# Mutations in a minibinder against Ran guanine nucleotide release factor

Target, metazoan Ran guanine nucleotide release factor: MSRPLFGGALSATIPPNSKDISELREIPDNQEAFAHTQTDQSIIIELLEYQNHVEDTQAARYHFEDLAGDNKSSATGSWEVCGVEPLLQYQLECSSAWLLSGAQLISKFSEEAKNTVNIHLGLFRLPQYSTDILVTFNDPVIISHLSSSSCALSGSAATAWTLQDFHTLLQSLRLLDPGVFG

Starting minibinder: VLELAREDGSEVEFSEEEFDSERFERRMEEAIEEAEREGEEGSELFILLKFFYYNKRLFERYLEFQQ

Computed backbone of the complex, before any changes:
Amino acid sequence: MSRPLFGGALSATIPPNSKDISELREIPDNQEAFAHTQTDQSIIIELLEYQNHVEDTQAARYHFEDLAGDNKSSATGSWEVCGVEPLLQYQLECSSAWLLSGAQLISKFSEEAKNTVNIHLGLFRLPQYSTDILVTFNDPVIISHLSSSSCALSGSAATAWTLQDFHTLLQSLRLLDPGVFG
Amino acid sequence: VLELAREDGSEVEFSEEEFDSERFERRMEEAIEEAEREGEEGSELFILLKFFYYNKRLFERYLEFQQ
Repeated sequence: MSRPLFGGALSATIPPNSKDISELREIPDNQEAFAHTQTDQSIIIELLEYQNHVEDTQAARYHFEDLAGDNKSSATGSWEVCGVEPLLQYQLECSSAWLLSGAQLISKFSEEAKNTVNIHLGLFRLPQYSTDILVTFNDPVIISHLSSSSCALSGSAATAWTLQDFHTLLQSLRLLDPGVFG
Repeated sequence: VLELAREDGSEVEFSEEEFDSERFERRMEEAIEEAEREGEEGSELFILLKFFYYNKRLFERYLEFQQ
């Protein structure tokens, strides 16, 4: 479903079964945040200050490491970049666009097993507007029993957001009013 | 201060005085687990708790924004 973002200055296709966090609590004006209504998944769109000291090829990793550092107290502080590649299909006018896949490990205080959060970042660099647009997809994978592969994979579990849903969002992102950067 | 209402009318409250990343996370984990035990999945409380638990950096920014 195509949604207006940032007062209509941007738009994107948001996957189904999403809850707009701003409907529940006030959030900063530079964020749009969506939670899946049934899973632990979330998608955040952020308008960030352009990091002009970072080369385009390293920018997605820079933002991922910054985000992981800010979450350092949540677990072991263990995180990993699995890959970075150029984003090839998108509508947004930008100098470069990137897709990063990574993970963060979280140890719950009451459990010995670690939980993996798959994290995917879409990064659009707009130096002409002094802006890095960061789109984060948190995809937590909770495995309590590693040998039991039947966890959470019922046929109706197809309501979960997929990586393709995230790519569709990234491809749909449009800038309608550059005044939002002003 | 963040106040969240449960379906039974009671409240879960997170104040700035309690904001210490380890204690805060522990309290959030407990609240999430309790909501699961009580069958409150899908509630606004459950959604918000999970969202901020996995996006702790945004909750800190949320608190700073309120100042």

The site centred on a target sheet bearing A33, S42, I44 and N138, met by the binder's second and third helices. It was flanked by the target's I21–P28 segment, its D40 and F109 loops, and a helix carrying N71. All structures and binding effects described here were computed, not measured.

## The flanks of the site

The first mutant combined E60R and F65L in the third helix. E60 had no stable partner, while F65 lay against target I27 and P28. The pair was predicted to be beneficial, and the mutant became the current lead. L65 kept those contacts and added target E26, while binder Y62 reached target Q31 and binder Q66 reached target R25 and E26. As R60 remained unengaged, the smaller leucine may have let the helix settle, although neither mutation was tested alone.

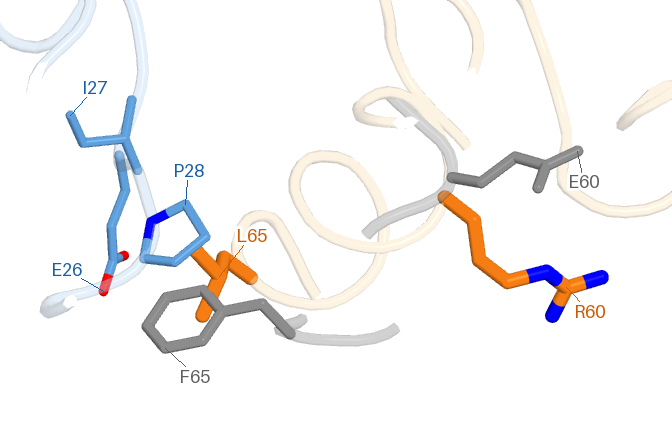
F65L and E60R with target E26, I27 and P28, showing old side chains in gray, new ones in orange and target residues in blue. The close-ups each come from a single predicted structure, whose polar contacts are dashed; the text goes by what most predictions agree on, which may be fewer bonds.

R26K changed a first-helix arginine that rested on target F109. Bearing it, the binder was predicted to bind with about unchanged strength, and the lead stayed. The lysine made no lasting contact, suggesting that the arginine's contact contributed little.

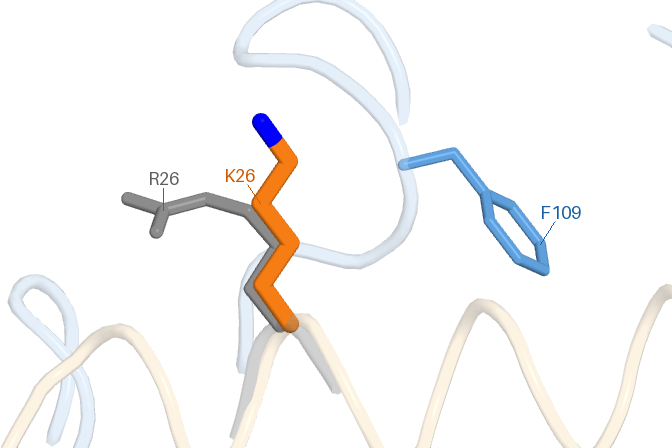
R26K with target F109.

E3H altered a strand residue with a backbone hydrogen bond to target R25, and L48Q a second-helix leucine touching target L24 and R25. The modelled interface was plausibly as stable as before, and neither mutation was kept. H3 only grazed R25, but Q48 stayed against L24 and hydrogen-bonded to R25. New contacts with that arginine, also from binder F52, may have offset the losses.

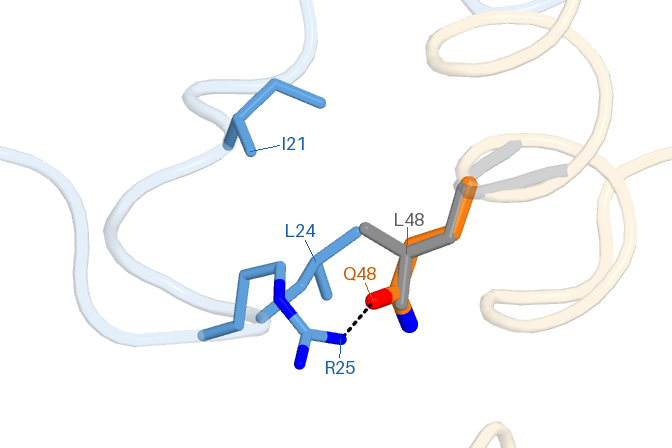
L48Q beside target I21, L24 and R25.

K50Q was paired with Y62E. In the second helix, K50 formed a salt bridge with target D40 and a hydrogen bond to the T39 backbone; in the third, Y62 touched target I27 and P28 and hydrogen-bonded to Q31. With both mutations, binding was predicted to be severely compromised, and they were dropped. Q50 merely touched D40, and E62 turned to a salt bridge with target R25. That pairing apparently could not replace the lost lysine bonds and aromatic packing.

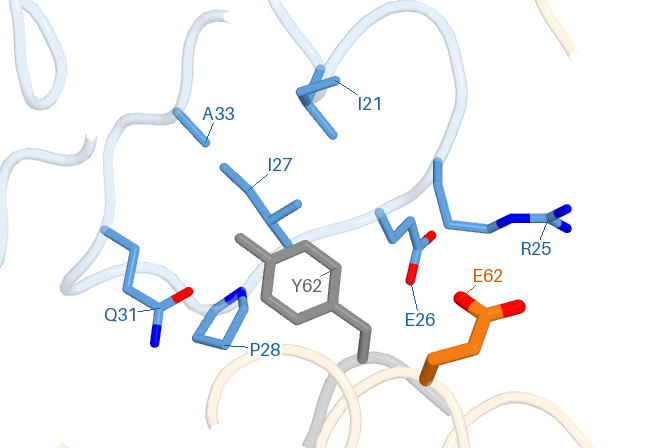
Y62E near target R25, I27, P28 and Q31.

I47L changed a second-helix residue that only brushed target I21, L24 and A35. It came with Q66Y, where the glutamine touched target R25 and hydrogen-bonded to the E26 backbone. This mutant was predicted to outbind the current lead and replaced it. L47 settled against target K19 and A35, while Y66 kept the hydrogen bond and lay against E26. Better nonpolar fit at either position could explain the gain.

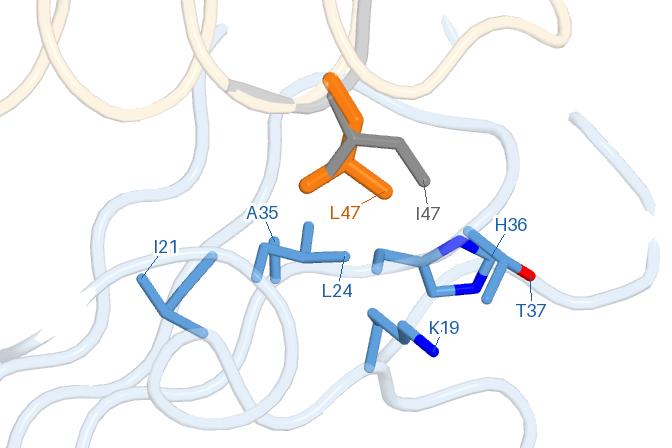
I47L among target K19, I21, L24 and A35.

E3R replaced the strand residue bonded through its backbone to target R25, and K56P a lysine that skimmed target N71. Carrying both, the binder was expected to bind better and became the current lead. R3 preserved the backbone bond, and P56 rested on N71. Proline often suits the start of a helix and may have steadied the third, though its share was not isolated.

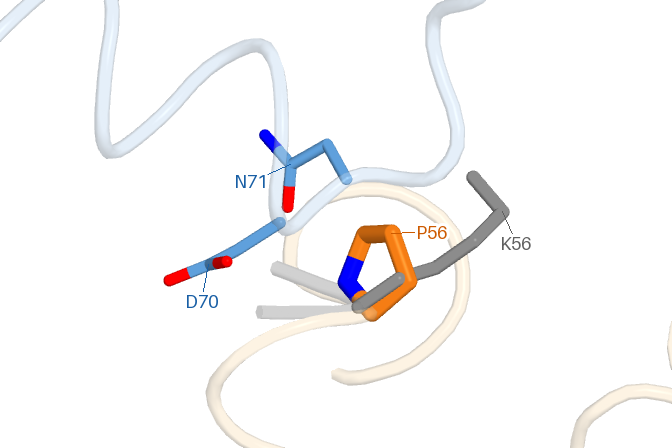
K56P beside target D70 and N71.

## The target's I21–P28 segment

L65Q and Y66T changed the end of the third helix, where L65 covered target E26 to P28 and Y66 engaged target R25 and E26. The computed verdict was strongly detrimental, and the lead stood. Q65 touched only P28, T66 had no regular partner, and binder Y62 lost target Q31. A polar side chain beside a short one probably covered this loop poorly.

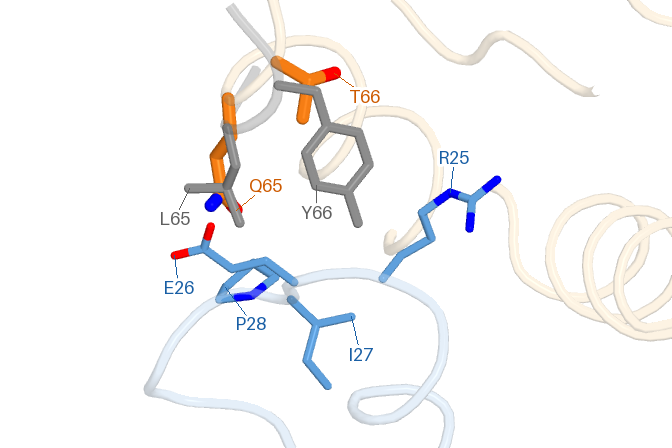
L65Q and Y66T along target R25 to P28.

E44N removed a second-helix glutamate that touched target L24 and formed a salt bridge with R25. Bearing this mutation, the binder was predicted to bind less strongly and was set aside. N44 retained L24 but not the bridge, pointing to the lost charge or reach as the cause.

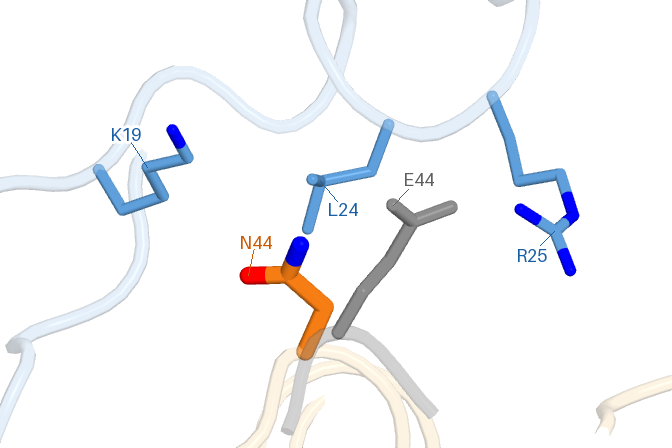
E44N with target K19, L24 and R25.

L2V shortened a strand leucine lying on target R25, and L65K put a charge where leucine covered target E26 to P28. The modelled interface was far less stable, so neither was kept. V2 disengaged, binder R3 lost its bond to R25, and K65 exchanged its packing for a salt bridge with E26. Charge pairing seemed insufficient to repay the lost nonpolar contacts.

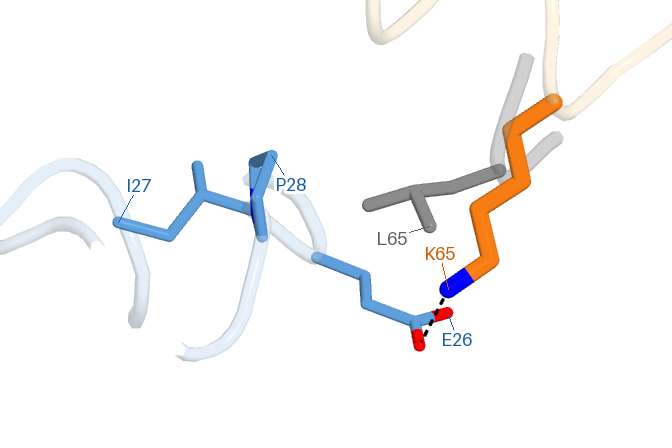
L65K with target E26, I27 and P28.

E44D shortened the glutamate bridging to target R25, while L48F enlarged the leucine against target I21, L24 and R25. If both were made, binding would be expected to suffer greatly, so the lead was retained. D44 still touched L24 but lost the bridge, and F48 kept the leucine's partners. Short reach, crowding by the ring, or both may have been responsible.

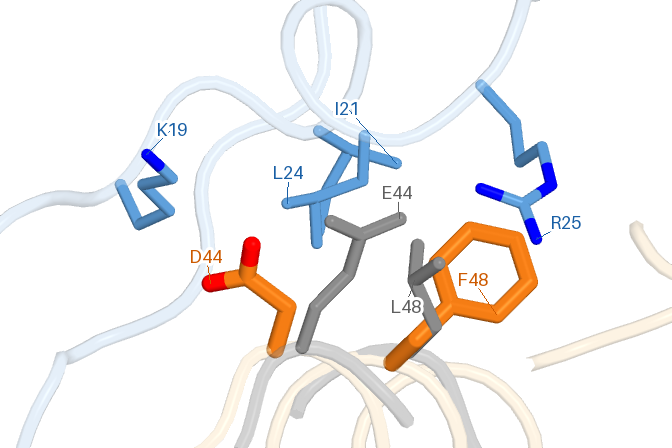
L48F and E44D with target K19, I21, L24 and R25.

L48I changed the same leucine, alongside R61H at a third-helix arginine touching target P28. The mutant was predicted to underperform the current lead and was discarded. I48 kept target I21 and L24 but lost R25, and H61 had no persistent contact. Branching near the backbone may have limited isoleucine's reach, but the two effects were not separated.

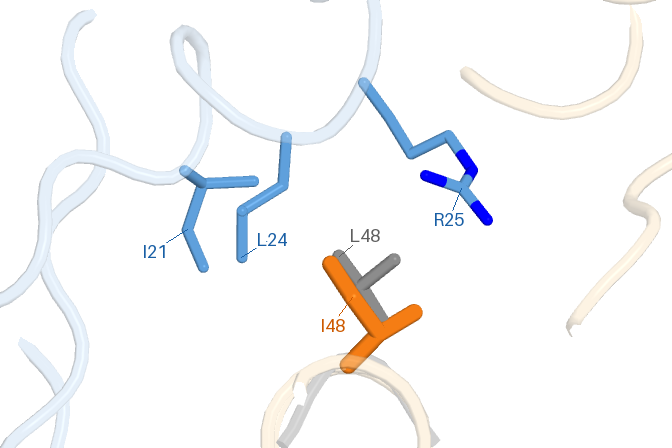
L48I against target I21, L24 and R25.

## The central sheet and surrounding loops

K50P replaced the lysine paired with target D40, and Y66F removed the hydroxyl from the tyrosine bonded to the target E26 backbone. Carrying these, the binder was predicted to bind far worse than the current lead, which remained. The binder shifted on the target, with P50 scarcely reaching D40 and F66 lying along E26 to P28 without the hydrogen bond. Besides removing the salt bridge, proline probably strained the second helix.

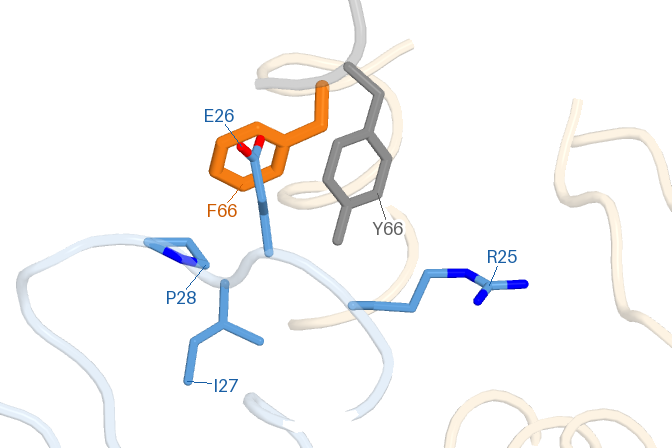
Y66F beside target R25 to P28.

L47K and F51E introduced charges into the second helix, where L47 touched target K19 and A35, and F51 sat among target I21, A33, S42 and I44. The pair was computed to be highly detrimental and was rejected. No reliable bound arrangement emerged, so new contacts could not be assigned. Burying charges against this largely nonpolar patch was the likely cost.

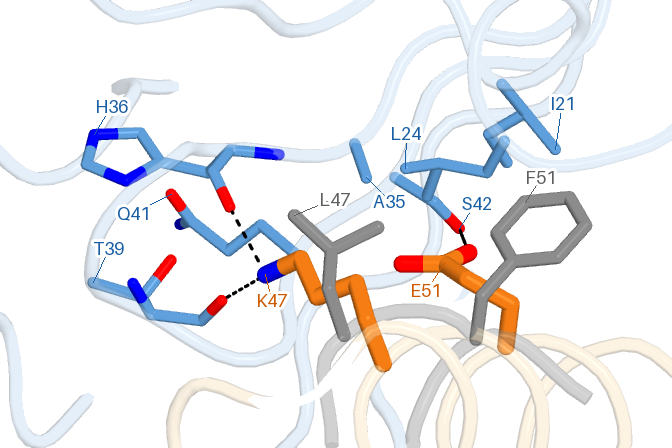
F51E and L47K with target I21, L24, A35 and S42.

F19H changed a loop residue that met target K72 through packing and a backbone hydrogen bond; Y66I replaced the tyrosine on target R25 and E26. Bearing both, the binder had much weaker predicted binding and was not kept. Neither new residue held a contact, and backbone bonds from binder R3 and R57 to target R25 and N71 disappeared. Both flanks appeared to loosen.

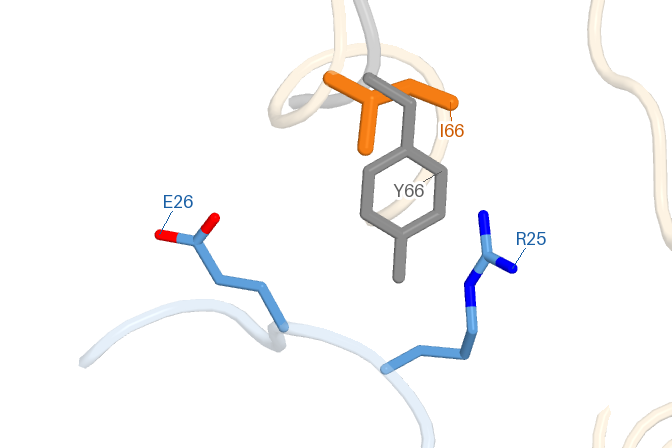
Y66I near target R25 and E26.

N55D altered the link between the second and third helices, where asparagine hydrogen-bonded to target S42 and N138. The resulting interface was predicted to be far less stable, leaving the lead unchanged. D55 kept the N138 bond and touched target I44, but lost S42. Aspartate lacks the amide's hydrogen-bond donor, and its charge was probably costly against the sheet.

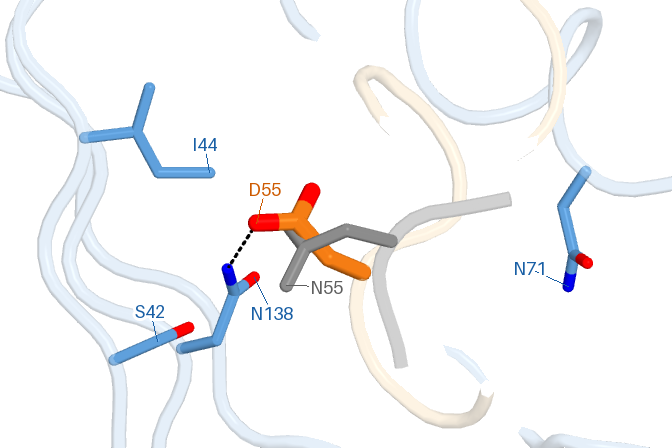
N55D among target S42, I44, N71 and N138.

R61Q replaced the third-helix arginine resting on target P28. With this mutation, binding was expected to improve, and it was carried forward. Q61 traded that contact for a hydrogen bond to target Q31, suggesting that a shorter, neutral amide fitted this polar partner well.

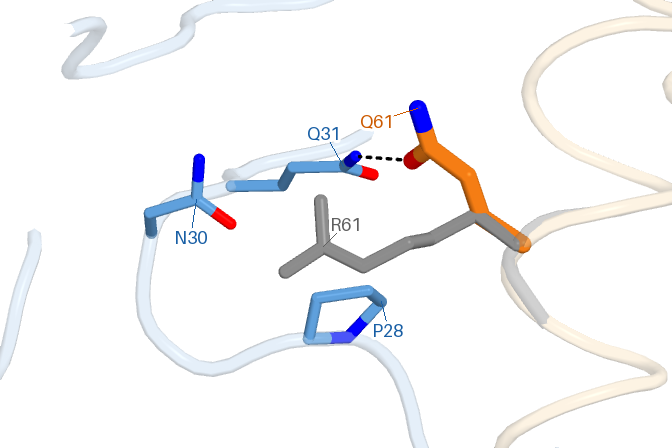
R61Q with target P28, N30 and Q31.

## The whole interface

The best design carried E3R, I47L, K56P, E60R, R61Q, F65L and Q66Y. It was predicted to bind far better than the start, with a confidently modelled interface.

Final sequence: VLRLAREDGSEVEFSEEEFDSERFERRMEEAIEEAEREGEEGSELFLLLKFFYYNPRLFRQYLELYQ

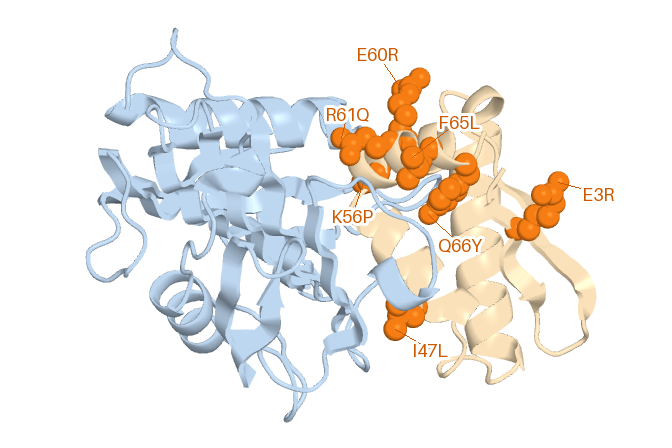
The final complex, with the target pale blue, the binder pale orange and side chains that differ from the start as orange spheres.

At the centre, the predictions favored nonpolar binder residues, L47 and F51, over target A33, A35 and I44. Around them they favored matched polar groups: a neutral amide at binder position 55 for target S42 and N138, lysine at 50 for target D40, and glutamate at 44 within reach of target R25. Binder Y54 and R57 also made extensive contacts but were never varied.

Along target R25 to Q31, the favored binder had glutamine at 61, tyrosine at 62 and 66, and leucine at 2 and 65. Leucine at 48 and proline at 56 completed it, while positions 3 and 26 tolerated change. Much of this evidence came from paired mutations. With that limit, the predictions argued against charges at binder positions 47, 51 and 55, polar residues at 65, short branched residues at 66, and proline within the second helix.